User: A tyrosine closes the chain of my target, a DUF960 domain-containing protein from Neobacillus, and my starting nanobody sits against it.

Target: MFEKEKNRFVTRSVDSEVPIEIQVLIWDFIDELKEKRQSEMDYLQVFQLTIQDGVQVIINTQEEPLKEDCIKVTVPKNKMLSTRIWVMDDGNYSTMLFPSDY

Starting nanobody: QVKLEESGGGLVQAGGSLRLSCAASGRTSSILSMGWFRQTPGKERELVAAIFSRGGRTHYADSVKGRFTISRDNAKSTVYLQMNSLKPEDTAVYYCAARDKETLKSYWGPGTQVTVSS

Structure prediction before any mutation:
Amino acid sequence: MFEKEKNRFVTRSVDSEVPIEIQVLIWDFIDELKEKRQSEMDYLQVFQLTIQDGVQVIINTQEEPLKEDCIKVTVPKNKMLSTRIWVMDDGNYSTMLFPSDY
Amino acid sequence: QVKLEESGGGLVQAGGSLRLSCAASGRTSSILSMGWFRQTPGKERELVAAIFSRGGRTHYADSVKGRFTISRDNAKSTVYLQMNSLKPEDTAVYYCAARDKETLKSYWGPGTQVTVSS
Repeated sequence: MFEKEKNRFVTRSVDSEVPIEIQVLIWDFIDELKEKRQSEMDYLQVFQLTIQDGVQVIINTQEEPLKEDCIKVTVPKNKMLSTRIWVMDDGNYSTMLFPSDY
Repeated sequence: QVKLEESGGGLVQAGGSLRLSCAASGRTSSILSMGWFRQTPGKERELVAAIFSRGGRTHYADSVKGRFTISRDNAKSTVYLQMNSLKPEDTAVYYCAARDKETLKSYWGPGTQVTVSS
């Protein structure tokens, strides 16, 4: 699930609205979570991006089994983002998308 | 509310086949995906297969790839799991699950026992 050697895509909306720095950070976070969670990795990963005290915060959650992780990252002030992003593995590839893209 | 009703479990010899069915009723328009989990005593539930409402794409656990097929009848809001080449290690309670796209929570069926004798 979410293998690096499997094709990774972003939707047009995500590509146009999410800075590449944040896209890369989310993929790196996925790689870390996959290593940590192993077989308990859910095929739907939710990322809540918030700006807290001038810092980019990325909160990850999955439902089955219920898990939560959080990172604080350095992102240029003009590239910070407040939104919700999904990353889904559909068996063939992984896609980063907004909930509204589904 | 979504209600799930499973059927098709039972006892089968190794190498045999079973077909599980899961009928969803209620407010099914908000379902993101439906699928099957299985659980053996003393272990956590594990994903077996999922089918996505958009595009009909599927995901399988490595242990069942090539043997199990998930499919959907959109007209009936029913999901099927065709289980071929069954092995004793496939013995478990199989649960149907439906994930809501708004809450991301899953609805669960009561489960159906599958027993594969050697």

Expert: That is the target's Tyr102, in a site that mixes hydrophobic strand residues with acidic loops. Numbering runs sequentially along each chain, without an antibody scheme. Every structure and binding outcome here is a prediction, with no measured affinity behind it.

User: The binder's Ser106, in CDR3, only grazes target Glu64. How would you characterise the effect of S106N?

Expert: Neutral: predicted binding is unaltered. Asparagine also just brushes Glu64, so the position seems peripheral. Binder Leu104 picks up target Leu44, but the starting design remains the current lead.

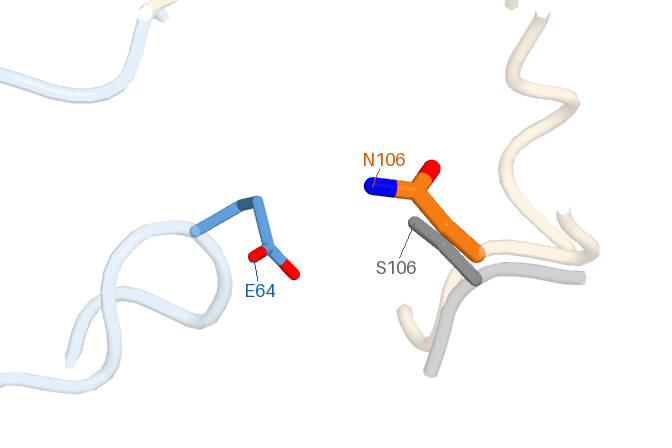
S106N beside target Glu64, with the old side chain gray, the new one orange and target residues blue. These views use one predicted model apiece and draw its polar contacts as dashes; the text goes by what most predictions agree on, which may be fewer bonds.

User: Leu32, in the binder's CDR1, rests against target Tyr102 and hydrogen-bonds to it through its backbone. Does the L32E variant bind more tightly than the current lead?

Expert: No, far less tightly by prediction. No reliable complex emerges. Glutamate probably pays heavily for bringing a charge against an aromatic ring on an already acidic surface.

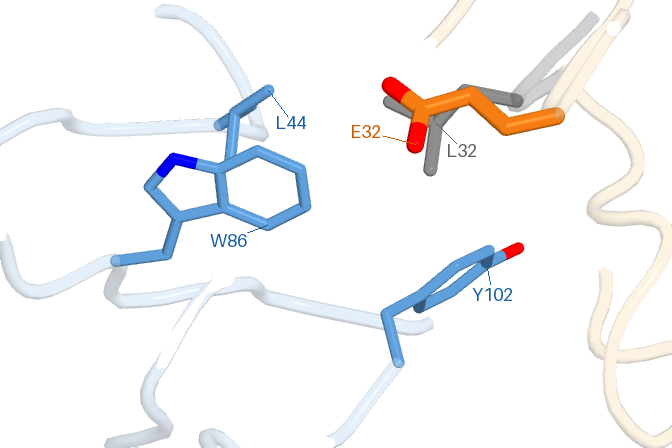
L32E overlaid on the lead's pose, with target Leu44, Trp86 and Tyr102.

User: In CDR2, binder Arg57 lies against target Asp90 and Tyr93, forming a salt bridge with the aspartate. Does R57H strengthen the hold?

Expert: No, predicted binding stays roughly where it was, and the lead stands. Histidine still touches Asp90 but gives up Tyr93 and the salt bridge, while binder Leu104 gains target Leu44. The charge pair appears dispensable.

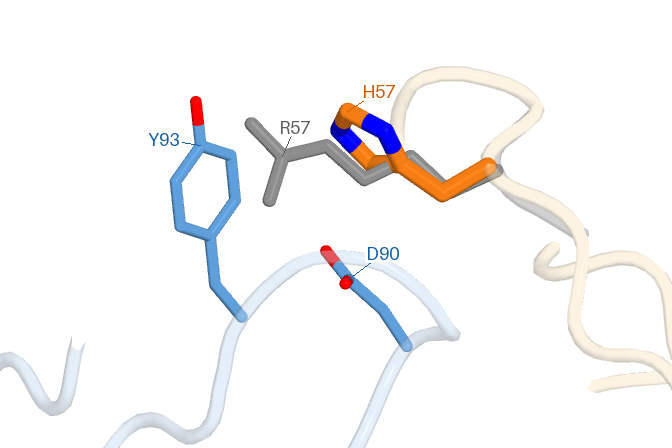
R57H with target Asp90 and Tyr93.

User: Back to the binder's Leu32, against target Tyr102. Does L32Q improve complementarity?

Expert: No, modelled binding worsens sharply, and the binder's placement becomes uncertain. Glutamine is uncharged, so charge alone cannot explain both results here. The position likely needs leucine's hydrophobic surface.

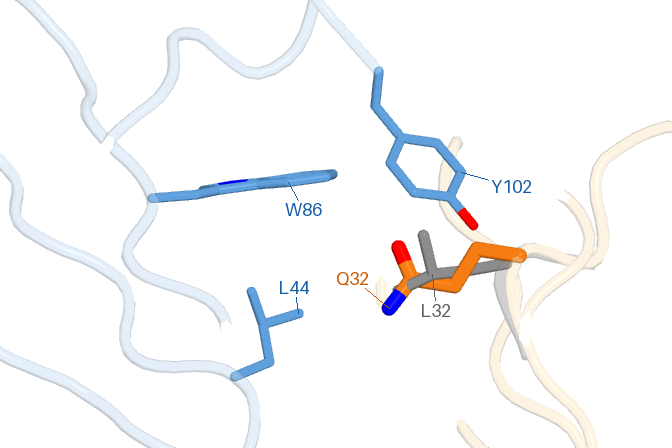
L32Q overlaid on the lead's pose, with target Leu44, Trp86 and Tyr102.

User: The binder's Arg99, in CDR3, forms a salt bridge with target Asp42 and leans on Tyr43, while its Ser106 skims target Glu64. Is binding lost with R99G/S106N?

Expert: Yes, predicted binding declines steeply, with no dependable docking. S106N alone is neutral, which points to R99G. Glycine has no side chain to pair with Asp42 or cover Tyr43.

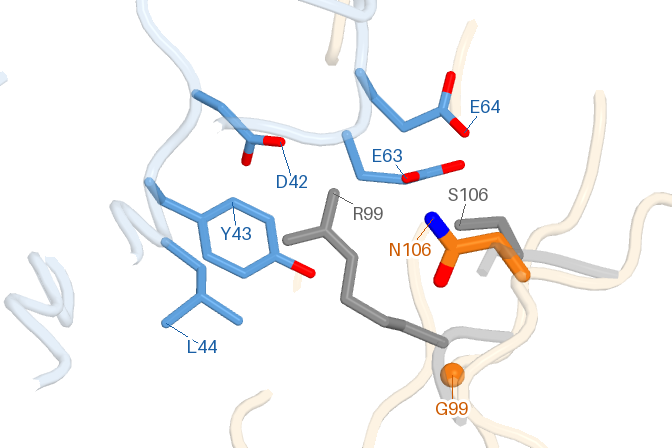
R99G/S106N overlaid on the lead's pose, with target Asp42, Tyr43 and Glu64.

User: Binder Leu104, also in CDR3, sits against target Val46 and Trp86. Does L104H sacrifice binding strength?

Expert: Yes, a great deal of predicted strength is sacrificed, and the binding mode is unresolved. A rigid, polar imidazole is presumably a poor match for this greasy strand surface.

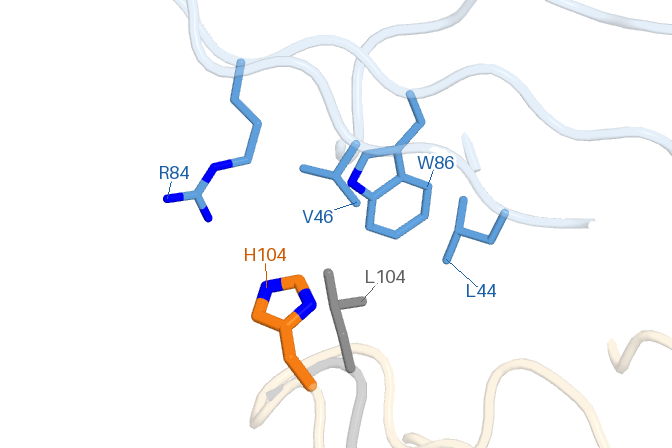
L104H overlaid on the lead's pose, with target Leu44, Val46, Arg84 and Trp86.

User: The binder's His59, in CDR2, touches target Met1, and its Arg99 engages target Asp42 and Tyr43. What is the effect of H59E/R99Y?

Expert: Strongly unfavourable: predicted binding suffers, and no trustworthy arrangement appears. The pair removes a positive charge and adds a negative one facing an acidic target, but this variant cannot apportion the blame.

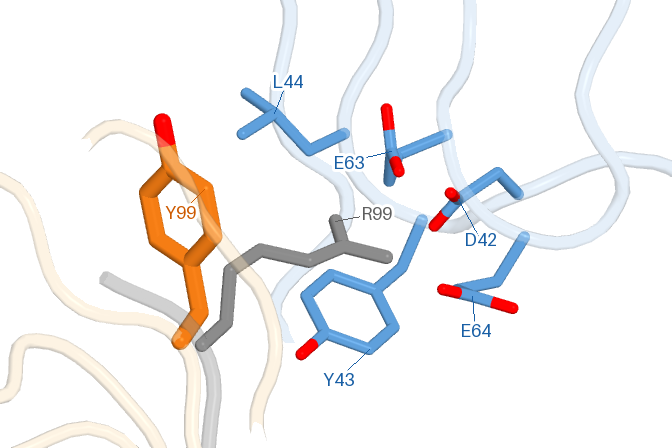
The R99Y edit overlaid on the lead's pose, with target Asp42, Tyr43 and Leu44.

User: Phe52, in the binder's CDR2, contacts target Tyr43, Met88 and Asp90. Does the F52V variant bind more tightly than the current lead?

Expert: No, it is expected to bind much less tightly, and its position on the target is doubtful. Valine is hydrophobic too, but probably too short to span the surface the ring covers.

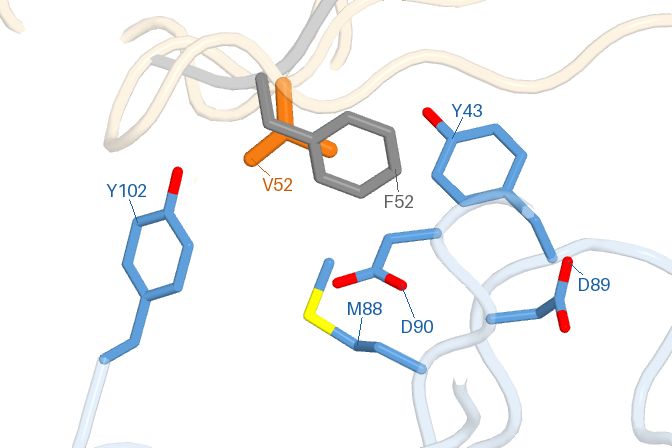
F52V with target Tyr43, Met88 and Asp90.

User: Does R99Y alone, replacing the binder arginine that meets target Asp42 and Tyr43, strengthen the hold?

Expert: No, predicted binding gets far weaker, again without a credible complex. With both glycine and tyrosine faring badly, the positive charge looks more important than bulk. This edit could also account for the H59E/R99Y result, leaving H59E unjudged.

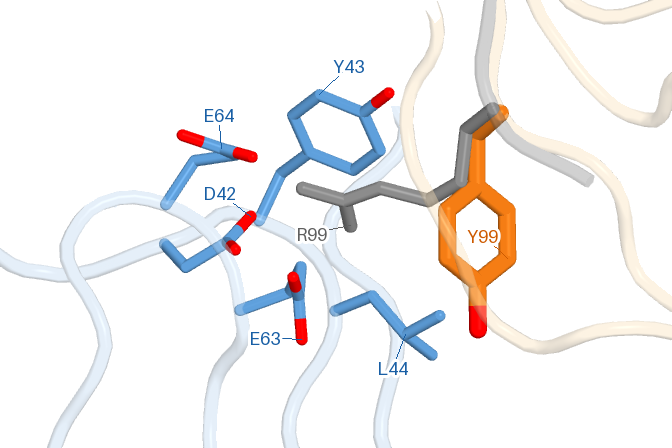
R99Y overlaid on the lead's pose, with target Asp42, Tyr43 and Leu44.

User: Returning to binder Leu104, on target Val46 and Trp86, does L104V improve complementarity?

Expert: Yes, predicted binding improves, and this variant becomes the current lead. Valine nestles against target Leu44 and Trp86, and binder Lys101 now reaches target Tyr102. A compact side chain that stays hydrophobic may let CDR3 settle closer.

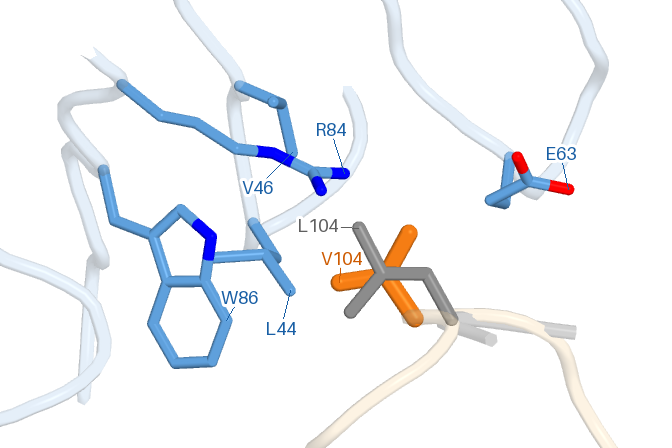
L104V with target Leu44, Val46 and Trp86.

User: Binder Arg54, in CDR2, lies along target Tyr102 and hydrogen-bonds to the backbone of Asp101 and Tyr102. Is binding lost with R54G?

Expert: Yes, computed binding declines severely, and the binder finds no convincing placement. Glycine removes a long, positive side chain that likely suits the target's acidic chain end, and may also loosen the loop.

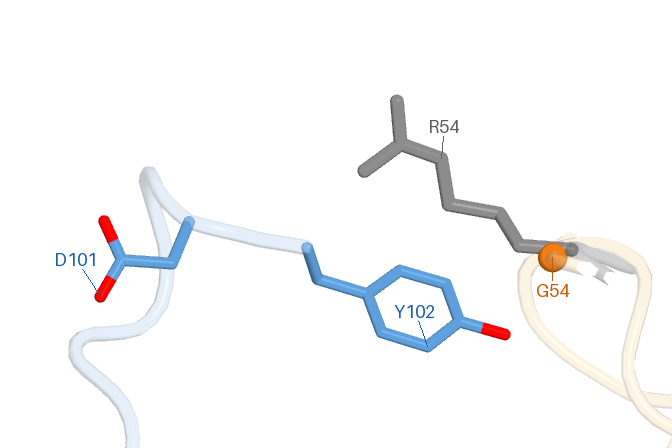
R54G overlaid on the lead's pose, with target Asp101 and Tyr102.

User: The neighbouring binder residue, Gly55, makes no lasting contact with the target. Does G55N sacrifice binding strength?

Expert: No, predicted strength is preserved. Asparagine hydrogen-bonds to target Asp90, while binder Ser53 loses its hydrogen bond to target Tyr102. The gain and loss may cancel, and the lead is unchanged.

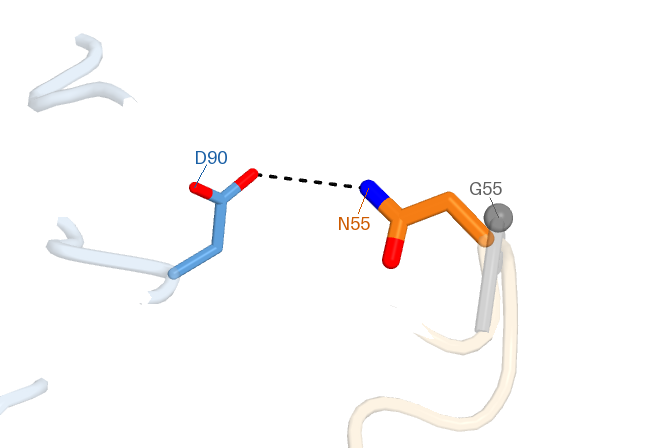
G55N with target Asp90.

User: The binder's Val104 now rests on target Leu44 and Trp86. How would you characterise V104D?

Expert: Very unfavourable: modelled binding suffers. Aspartate keeps no stable contact, and binder Lys101 leaves target Tyr102. New contacts from the binder's Glu44, Arg45 and Ser106 to the target's Pro65, Glu64 and Glu63, respectively, suggest a shifted pose. The hydrophobic patch apparently rejects a carboxylate.

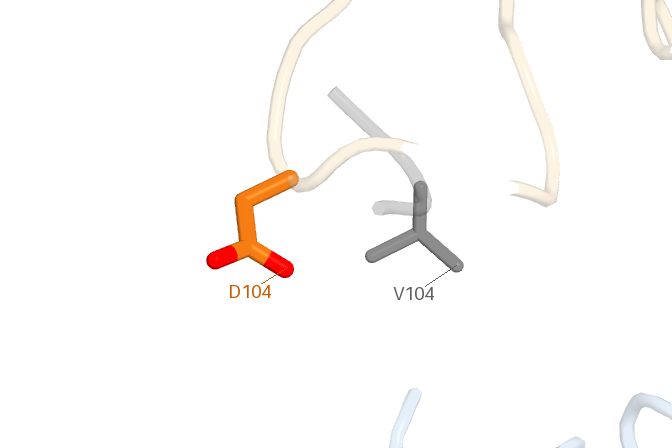
V104D with the earlier binder overlaid on the new pose, and no target residue near enough to draw.

User: Binder Leu32 touches target Trp86 and Tyr102, and binder Lys101 also touches Tyr102. Does the L32I/K101Y variant bind more tightly than the current lead?

Expert: No, far less tightly in the prediction. Isoleucine keeps Tyr102 but trades Trp86 for target Met88, while the new tyrosine meets Trp86 and Tyr102. Elsewhere, the binder's Leu47, Ser53 and Val104 lose contacts with the target's Tyr43, Tyr102 and Leu44, respectively. The reshaped pair may displace its neighbours, though neither edit can be singled out.

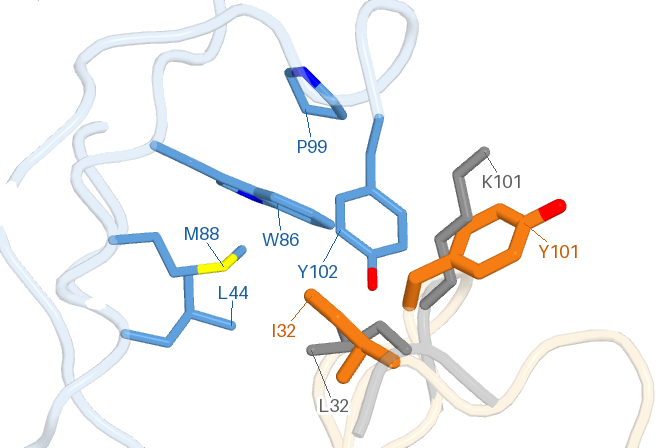
L32I/K101Y with target Trp86, Met88 and Tyr102.

User: Binder Arg57 still has its salt bridge to target Asp90 and its contact with Tyr93. Does R57G strengthen the hold?

Expert: No, predicted binding gets much weaker, with no well-defined complex. Since histidine is tolerated, the likely problem is losing side-chain contact with Asp90 from this part of the loop, or making the loop too flexible.

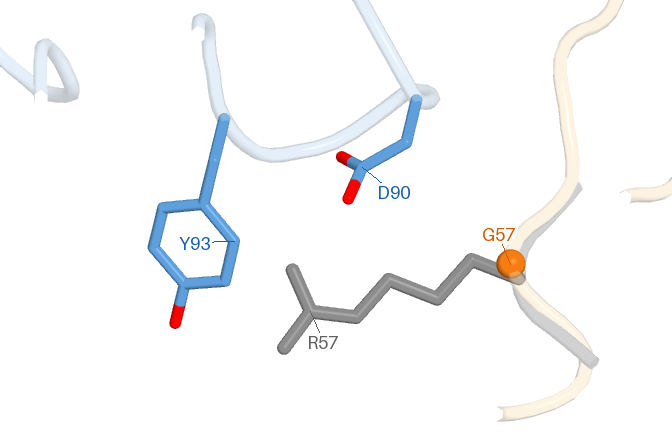
R57G overlaid on the lead's pose, with target Asp90 and Tyr93.

User: Ser33, in the binder's CDR1, touches target Tyr43 and hydrogen-bonds to it. Does S33A improve complementarity?

Expert: Yes, computed binding improves, so S33A joins L104V in the current lead. Alanine keeps the contact, and binder Arg99 now hydrogen-bonds to Tyr43 instead. A methyl group may fit this spot better than a hydroxyl, which is costly to strip of water.

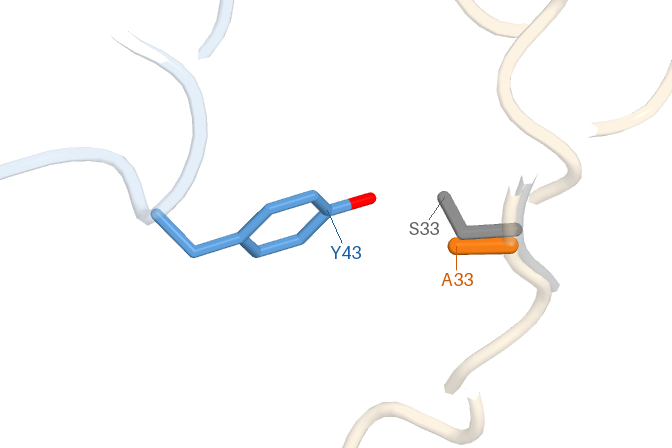
S33A with target Tyr43.

User: Binder Gly55 has no regular partner, while binder Arg57 engages target Asp90 and Tyr93. Is binding lost with G55N/R57G?

Expert: No, the prediction is a gain, and both edits enter the current lead. Asn55 hydrogen-bonds to Asp90, Gly57 only skims Asp90 and target Asn92, and binder Arg99 loses its hydrogen bond to target Tyr43.

On the previous lead, G55N alone is neutral and R57G alone is very damaging. Asparagine plausibly takes over Asp90, making the arginine unnecessary, although S33A is now present too and may contribute.

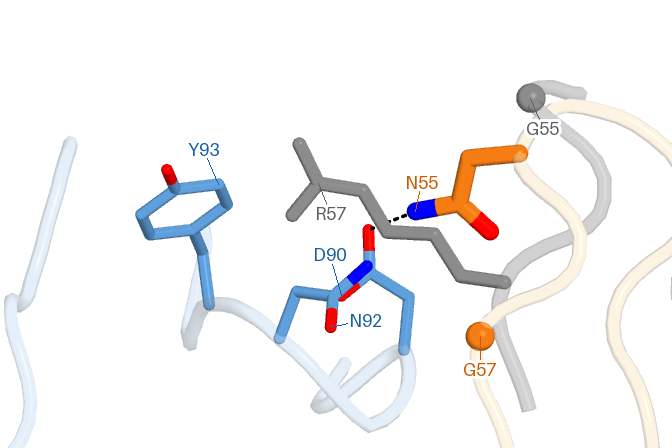
G55N/R57G with target Asp90, Asn92 and Tyr93.

User: In this lead, binder Arg54 simply lies against target Tyr102. Does R54K sacrifice binding strength?

Expert: No, predicted strength is preserved, and the lead keeps its arginine. Lysine maintains the contact and hydrogen-bonds to Tyr102's backbone. Given the glycine result, either long, positive side chain seems to serve.

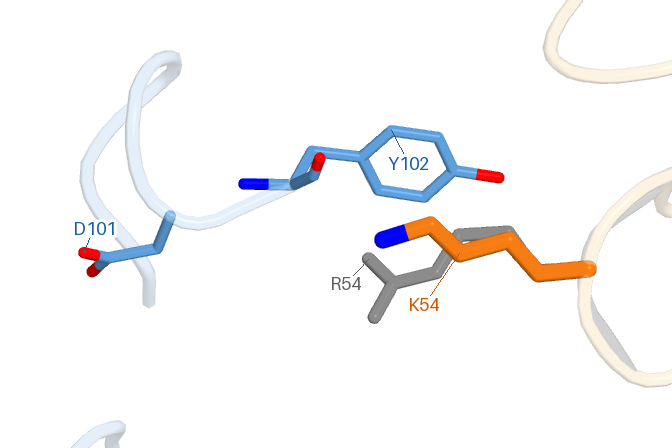
R54K with target Asp101 and Tyr102.

User: Which design comes out best overall?

Expert: The one carrying S33A/G55N/R57G/L104V. It is predicted to bind far better than the start, with a confidently modelled interface.

Final nanobody: QVKLEESGGGLVQAGGSLRLSCAASGRTSSILAMGWFRQTPGKERELVAAIFSRNGGTHYADSVKGRFTISRDNAKSTVYLQMNSLKPEDTAVYYCAARDKETVKSYWGPGTQVTVSS

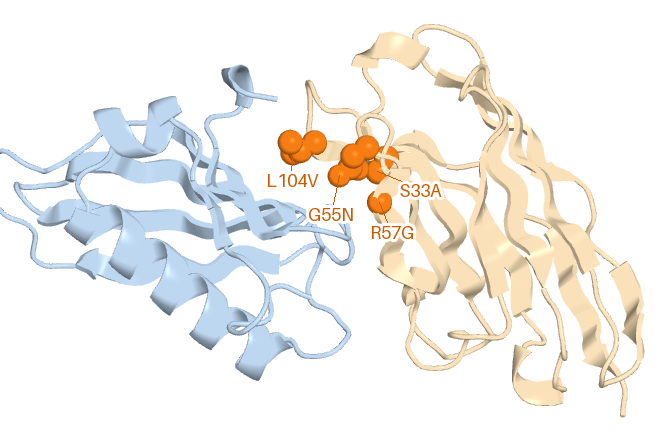
The whole final complex, with the target pale blue, the binder pale orange and side chains that differ from the start as orange spheres.

User: What does this target want from a binder?

Expert: The predictions favour hydrophobic contact at the centre, with positive or hydrogen-bonding groups facing the acidic loops. On the binder, that means leucine at 32 against target Trp86 and Tyr102, and compact valine at 104 against target Leu44, Val46 and Trp86. Target Tyr43 is best met by a large ring at binder position 52, a small alanine at 33 and arginine at 99, which also pairs with target Asp42.

Binder position 54 favours arginine or lysine beside target Tyr102. Target Asp90 appears to need a partner at binder position 55 or 57, with Asn55 plus Gly57 faring best.

Other contacts in the final model are never tested alone. Binder His59 hydrogen-bonds to the backbone of target Asp89 and Gly91, binder Lys105 pairs with target Glu63, and framework Phe37 and Trp108 lie against target Glu64. Binder Glu44 sits near target Glu40, a possible repulsion.

The predictions argue against polar or acidic side chains at binder positions 32 and 104, shrinking Phe52, removing the positive side chain at 54 or 99, and placing glycine at 57 without Asn55.